# Editing a nanobody against a bacterial DUF302 domain-containing protein

The site on this bacterial DUF302 domain-containing protein posed a problem of mixed chemistry. Leucine, methionine and alanine lay among acidic and basic side chains on a helix, beside a short strand and loops. A binder had to cover nonpolar surface while accommodating charges of both signs.

Target sequence: MISQEQAIGFSVELDEEFESVKEKVIEALKVEGFGVLTEIDVKATLKKKLDVDFHPYQILGACNPPLAYEALKIAPHVGLLLPCNVIVNQITDDRVNVSFIDPVLMMEVASEPALKGVAEDAKARLLRVMASLEGEVD

Starting nanobody (VHH): EVQLVESGGGLVQPGGSLRLSCAASDYTSNIEETGWYRQAPGKGREFVAAIDKDGSIDYADSVKGRFTISRDNSKNTVYLQMNSLRAEDTAVYYCAAFVRTPTIRVYWGQGTQVTVSS

Predicted complex (target, then binder):
Amino acid sequence: MISQEQAIGFSVELDEEFESVKEKVIEALKVEGFGVLTEIDVKATLKKKLDVDFHPYQILGACNPPLAYEALKIAPHVGLLLPCNVIVNQITDDRVNVSFIDPVLMMEVASEPALKGVAEDAKARLLRVMASLEGEVD
Amino acid sequence: EVQLVESGGGLVQPGGSLRLSCAASDYTSNIEETGWYRQAPGKGREFVAAIDKDGSIDYADSVKGRFTISRDNSKNTVYLQMNSLRAEDTAVYYCAAFVRTPTIRVYWGQGTQVTVSS
Repeated sequence: MISQEQAIGFSVELDEEFESVKEKVIEALKVEGFGVLTEIDVKATLKKKLDVDFHPYQILGACNPPLAYEALKIAPHVGLLLPCNVIVNQITDDRVNVSFIDPVLMMEVASEPALKGVAEDAKARLLRVMASLEGEVD
Repeated sequence: EVQLVESGGGLVQPGGSLRLSCAASDYTSNIEETGWYRQAPGKGREFVAAIDKDGSIDYADSVKGRFTISRDNSKNTVYLQMNSLRAEDTAVYYCAAFVRTPTIRVYWGQGTQVTVSS
């Protein structure tokens, strides 16, 4: 059943320009120790590969190296779920959604209870990132 | 929708103490975390302290050892005890609640001013 709501992450909507939001997200991630290791420009990729006009949609692969190192030491195969993805998604001309993967849910998918401390630390940091995006209005 | 009301701000001398309170209209909701943020003029909101649903606590490095967050579930209230206050602690302090319904959304209080000045 695909109609039920299933939360794999958390999000905030901002009344700001897409590129400005992306820059704020990258800076807020840095404050919490996350570097962006990968970027996927979905709009550009879909235009190039399929000749499809898609709205601005960016996937950022965010990594906190100490947390990633601990996670990989505990469970090497958890790399299938890394890095922590953050999405910047243009909803309307004036609204941008920023979504974060919930690291605690990633741990549950991986069935690795030994990751609990790392996952909770990562989640707390990403919640702070999300909160900081709202605090820079004006 | 969760409604948050902060109180306890004011003017205090350096080295003084204040206790902030954040009362929620519906703390029985699926609150994942409640925290305190602050915003000084011309700056963004910065994290201060948080307590999650399991009782785990985080502090910003700048306040560790001086500030204490606590929760009284019987009153649906989260507190921030601020000791050894300094001029750089001057800011509007905001309570934030992260509520799952079914995705996590953040809700903010109106803010309470803390001013540390001789």

All structures and outcomes were computed rather than measured, so every effect on binding is a prediction. Numbering runs sequentially along each chain and follows no antibody scheme. Each mutant was made from the best design so far, called the parent sequence, and compared with it.

## R100I/P102A/T103S/I104L

The CDR3 mutant R100I/P102A/T103S/I104L scored far below the parent sequence. The binder's Arg100 had formed a salt bridge with target Asp102, and its Ile104 had rested against target Phe10 and Leu127, while positions 102 and 103 only grazed the surface. The mutant could not be placed reliably. Losing the salt bridge or reshaping the nonpolar contact could have been responsible.

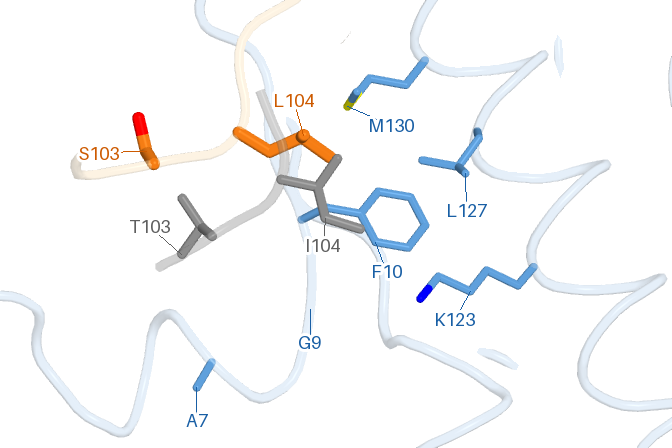
I104L and T103S are shown near target Gly9, Phe10 and Leu127, with old side chains gray, new ones orange and target residues blue. Each close-up shows one of several predicted models, with close polar atoms joined by dashes; some don't hold up in repeat predictions, and the text doesn't count them.

## P102G/V106L

P102G/V106L scored about level with the parent sequence and was not kept. In CDR3, Gly102 brushed target Glu5 much as proline had. Leu106 retained valine's contact with target Glu134 and also reached Ala131, while the binder's Thr103 settled against target Glu5. The added contacts brought no evident benefit.

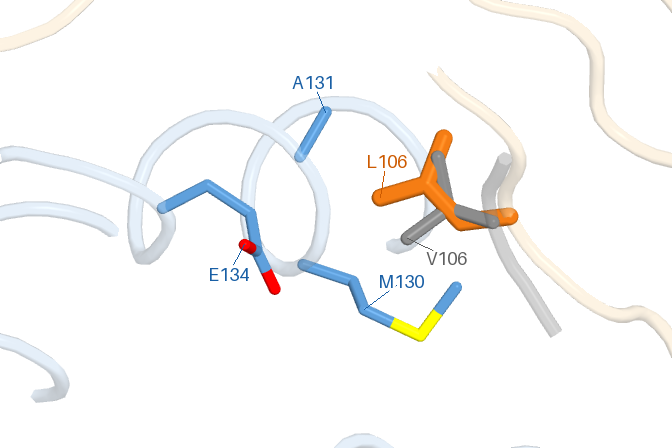
V106L is shown beside target Met130, Ala131 and Glu134.

## F98M/P102R

F98M/P102R was expected to leave binding about unchanged, so the parent sequence stayed. Phe98 in CDR3 had covered target Leu127, Met130 and Ala131, whereas methionine reached only Leu127. The binder's Arg102 made a backbone-to-backbone hydrogen bond with target Ala7, which may have offset the lost packing.

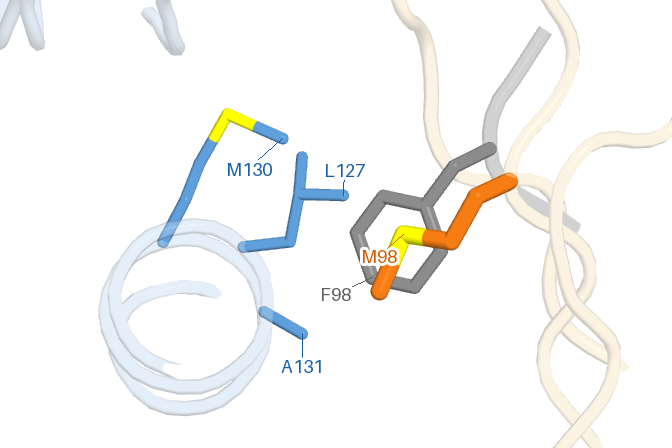
F98M is shown with target Leu127, Met130 and Ala131.

## R100N/I104E

R100N/I104E was expected to be a far weaker binder, and its bound position was uncertain. Asparagine removed the charge that had paired with target Asp102, and glutamate put a carboxylate where isoleucine had met target Phe10 and Leu127. Burying a charge against nonpolar groups is usually costly, though either edit could have done the damage.

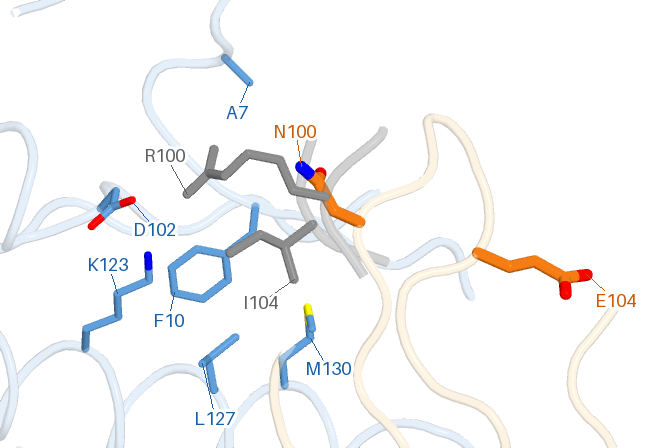
R100N and I104E are shown among target Phe10, Asp102, Lys123 and Leu127.

## D58N/V106Y

D58N/V106Y scored far below the parent sequence. Asp58 in CDR2 had formed a salt bridge with target Arg128, and the binder's Val106 had lain against target Glu134. No dependable complex emerged to show whether the neutral amide, the bulky tyrosine or both were at fault.

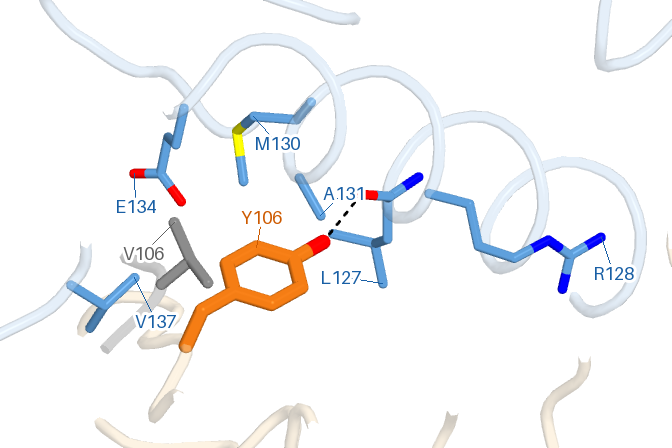
V106Y is shown near target Met130, Ala131, Glu134 and Val137.

## D58F/T103N

D58F/T103N scored above the parent sequence and replaced it. Position 58 gave up its salt bridge with target Arg128, and the new ring lay across Glu120, Asp121 and Ala124 on the helix. Where threonine had skimmed target Ala7 and Gly9, Asn103 pressed against Phe10 and Ser11 of the target strand, hydrogen bonding to the serine's backbone and side chain.

Elsewhere, the binder's Asp54 met target Lys116 and its Ser56 bonded to target Glu120, while framework Tyr37 and Arg45 lost contacts. Both the ring's broad face and the amide's hydrogen bonds plausibly contributed.

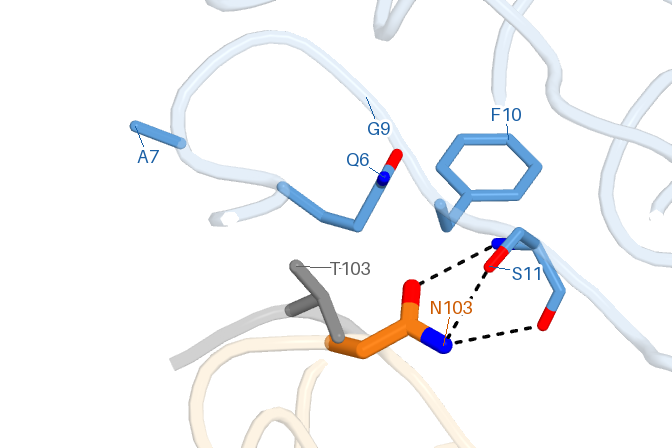
T103N is shown with target Ala7, Gly9, Phe10 and Ser11.

## D52H/N103R

D52H/N103R was expected to hurt binding severely and gave no trustworthy arrangement. Asp52 in CDR2 had sat near the like charge of target Glu120, so histidine might have eased a repulsion. Arginine, however, was probably too long to reproduce the hydrogen bonds from Asn103 to target Ser11. The two effects could not be separated.

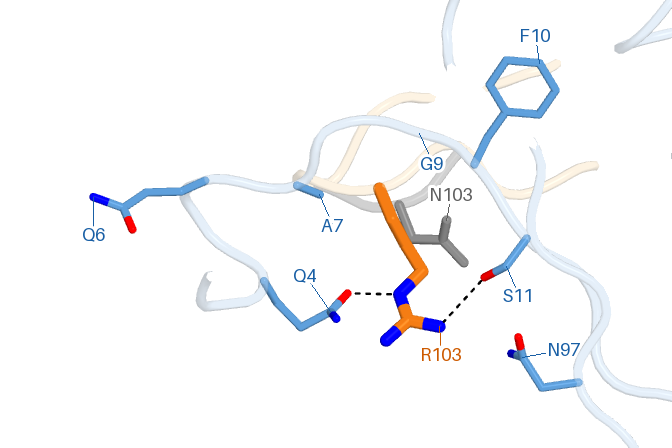
N103R is shown near target Gln6, Gly9, Phe10 and Ser11.

## D52E/D54Q

The CDR2 mutant D52E/D54Q scored below the parent sequence. Glu52 gained a hydrogen bond to the backbone of target Ala124 but pressed against the negatively charged Glu120. Gln54 made only glancing contacts where aspartate had formed a salt bridge with target Lys116. Crowding two acids together, with little to replace that bridge, may have outweighed the new bond.

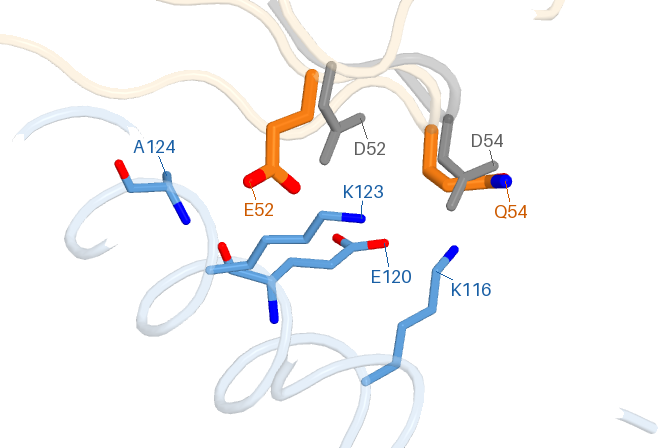
D52E and D54Q are shown with target Lys116, Glu120, Lys123 and Ala124.

## E33M/D54S/F58N/N103T

E33M/D54S/F58N/N103T was expected to be a weaker binder. Met33 in CDR1 added target Ala124 to an existing Leu127 contact, but Ser54 lost the bridge to target Lys116, and Asn58 left the ring's patch for target Arg128. Thr103 bonded to target Glu5 and Gly9 instead of Ser11. The binder's Ser56 also lost its hydrogen bond, although its Tyr37 and Trp108 gained contacts. Undoing much of what D58F/T103N had brought was a plausible cause.

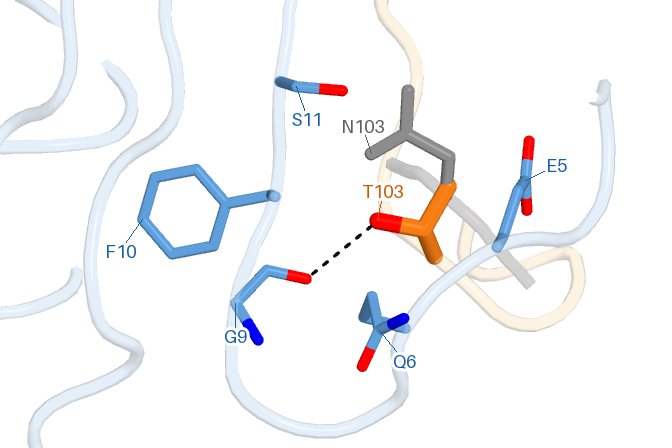
N103T is shown beside target Glu5, Gly9, Phe10 and Ser11.

## E32T/F98L

E32T/F98L scored far below the parent sequence, with no reliable placement on the target. Glu32 in CDR1 had paired with target Lys123, despite lying near target Asp102, and threonine could not supply that charge. Leucine offered less surface than Phe98 to target Leu127, Met130 and Ala131. Because methionine had been tolerated at position 98 in another mutant, the lost salt bridge was a reasonable suspect, though unproven.

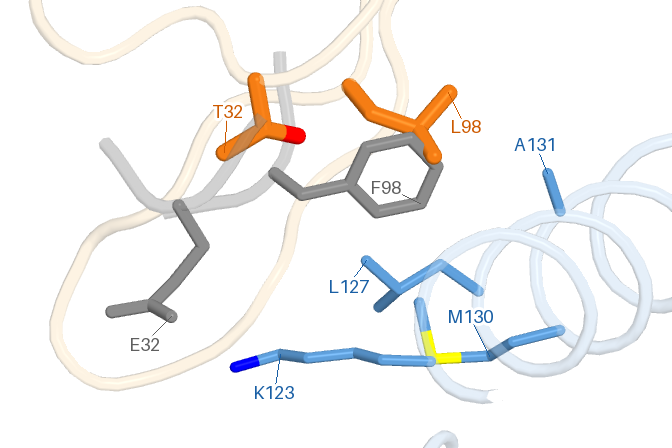
F98L and E32T are shown with target Lys123, Leu127, Met130 and Ala131.

## S56N/F98V/P102W/N103D

S56N/F98V/P102W/N103D was expected to hurt binding greatly. The edits altered the serine bonded to target Glu120, shrank the side chain over target Leu127, added bulk near target Glu5 and removed an amide donor facing target Ser11. The resulting complex was too uncertain to single out any of these.

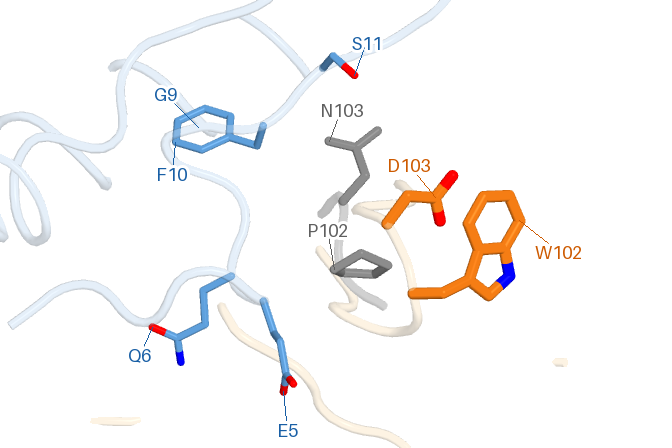
N103D and P102W are shown near target Glu5, Gln6, Phe10 and Ser11.

## F98W/P102G

F98W/P102G was expected to help, and both edits were carried forward. Trp98 kept contact with target Leu127 and Ala131, let go of Met130, and hydrogen bonded to the Leu127 backbone, which a phenylalanine ring cannot do. Gly102 made no lasting contact, and the binder's Asn103 and Trp108 lost some packing. Since P102G had appeared in a neutral mutant, tryptophan seemed the likelier contributor, but it was not tested alone.

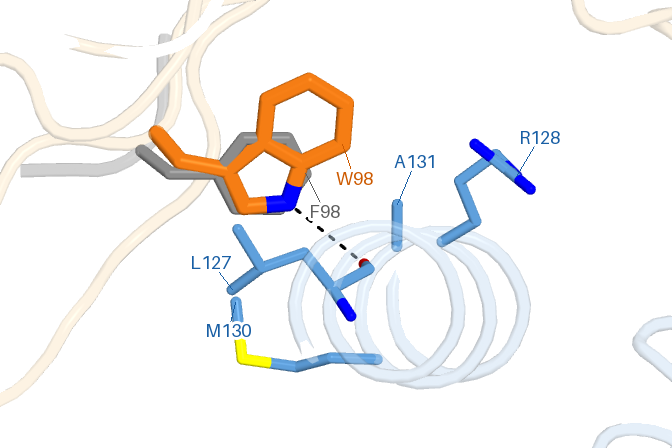
F98W is shown with target Leu127, Arg128, Met130 and Ala131.

## N30Y/G102N

N30Y/G102N scored about the same as the parent sequence and was set aside. Neither position 30 in CDR1 nor position 102 in CDR3 engaged the target consistently before or after, in keeping with the neutral result.

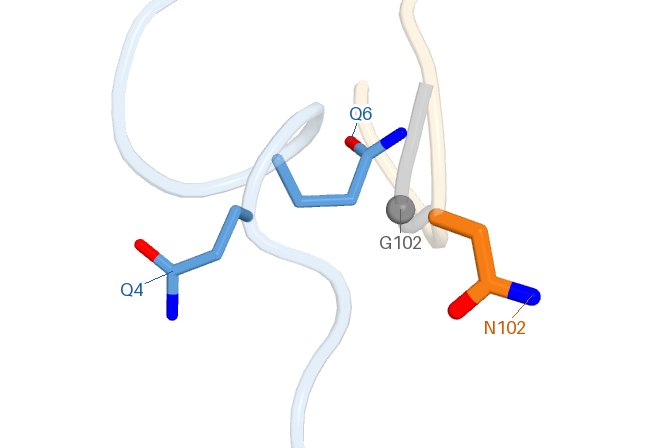
G102N is shown with target Gln4 and Gln6.

## D54S/V106L

D54S/V106L was expected to be a stronger binder and became the parent sequence. Asp54 had paired with target Lys116 while lying close to the like charge of Glu120. Serine gave up the bridge but hydrogen bonded to that glutamate. Leu106 lay against target Ala131 as valine had, while the binder's Trp108 gained target Val137 and its Ile104 lost target Met130.

Trading repulsion for a hydrogen bond may have helped. However, D54S had earlier appeared in a lower-scoring mutant and V106L in a neutral one, so the accompanying residues probably mattered.

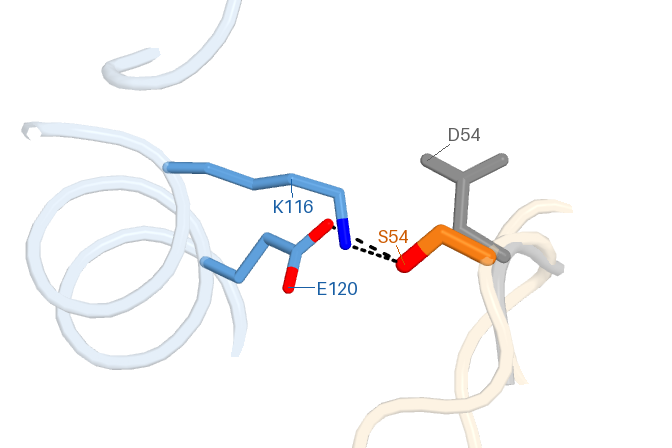
D54S is shown with target Lys116 and Glu120.

## E33R/R105N

E33R/R105N scored far below the parent sequence and could not be positioned with confidence. The binder's Glu33 had fitted against target Ala124 and Leu127, whereas its Arg105 had only brushed target Met130. A longer, positive side chain may have fitted poorly at position 33, near target Arg128, although R105N could not be excluded.

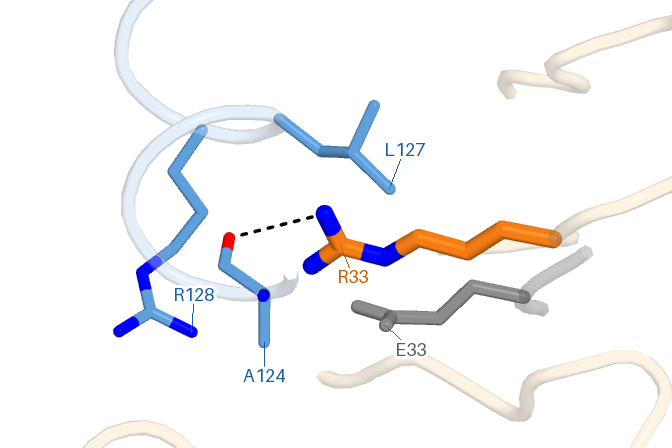
E33R is shown beside target Ala124, Leu127 and Arg128.

## S29F/N30R/T101F/R105K

S29F/N30R/T101F/R105K scored above the parent sequence and was kept. Binder positions 29, 30 and 101 had no persistent target contact before or after, and Lys105 grazed target Met130 as arginine had. The binder's unchanged Arg100 gained a hydrogen bond to the backbone of target Gly9. The loops may have shifted, but the edited residues' own contacts did not explain the gain.

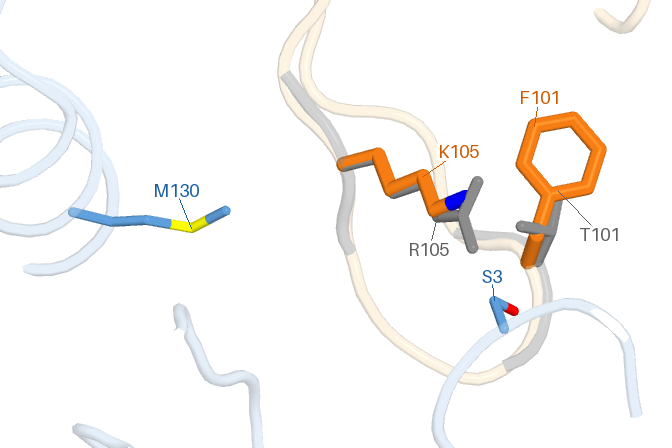
R105K and T101F are shown with target Ser3 and Met130.

## D52E/R100K/F101W/I104T

D52E/R100K/F101W/I104T was expected to be a much weaker binder. Lys100 rested on target Ala7, losing arginine's bonds to Asp102 and Gly9 despite its positive charge. Thr104 kept target Phe10 but lost Leu127. Glu52 again crowded target Glu120, and Trp101 stayed clear of the interface. Framework Arg45 also lost its salt bridge with target Glu136. Together these changes probably outweighed new packing by the binder's Ser56 and Trp98.

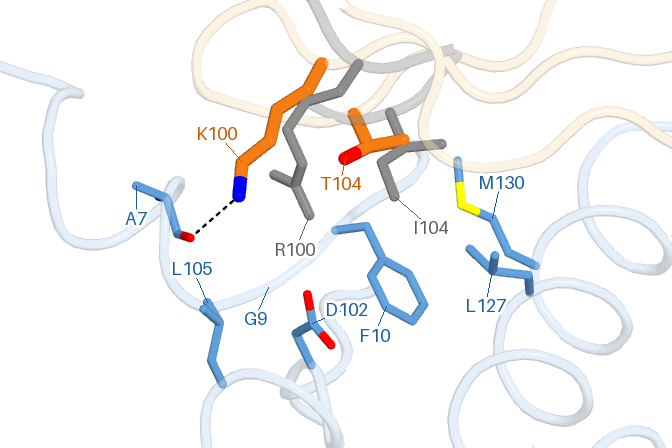
I104T and R100K are shown among target Ala7, Gly9, Phe10, Asp102 and Leu127.

## S29F/N30R/D54S/D58F/F98W/T101F/P102G/T103N/R105K/V106L

The best design combined D58F/T103N, F98W/P102G, D54S/V106L and S29F/N30R/T101F/R105K. It scored far above the starting nanobody, and its interface was predicted with confidence.

Final sequence: EVQLVESGGGLVQPGGSLRLSCAASDYTFRIEETGWYRQAPGKGREFVAAIDKSGSIFYADSVKGRFTISRDNSKNTVYLQMNSLRAEDTAVYYCAAWVRFGNIKLYWGQGTQVTVSS

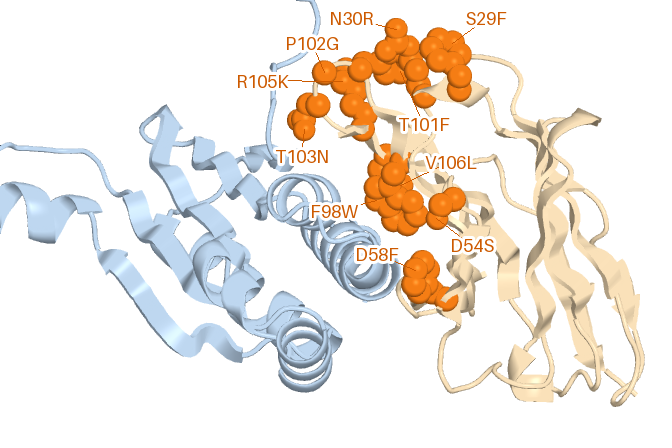
The whole complex is shown with the target pale blue, the binder pale orange and side chains that differ from the start as orange spheres.

## What the target wants from a binder

The predictions favored nonpolar cover along the helix. The binder's Phe58 lay over target Glu120, Asp121 and Ala124, its Trp98 over Leu127 and Met130, its Ile104 against Phe10 and Leu127, and its Leu106 on Ala131. Its Glu33 also fitted against target Ala124 and Leu127.

Around that core, they favored matched polar partners: an acid at binder position 32 for target Lys123, arginine at 100 for target Asp102 and Gly9, asparagine at 103 for target Ser11, and serines at 54 and 56 for target Glu120. Framework Tyr37, Gly44, Arg45 and Trp108 held the target's tail from Glu136 to Asp138. Binder positions 30 and 102 accepted varied side chains.

The predictions disfavored mutants that replaced the binder's Glu32, Arg100, Asn103 or Ile104, even conservatively, or that carried arginine at 33, glutamate at 52, leucine or valine at 98, or tyrosine at 106. Salt bridges were not all essential, since those at binder positions 54 and 58 were given up in mutants expected to bind more strongly. Every mutant combined edits, so these preferences for individual positions remain inferences.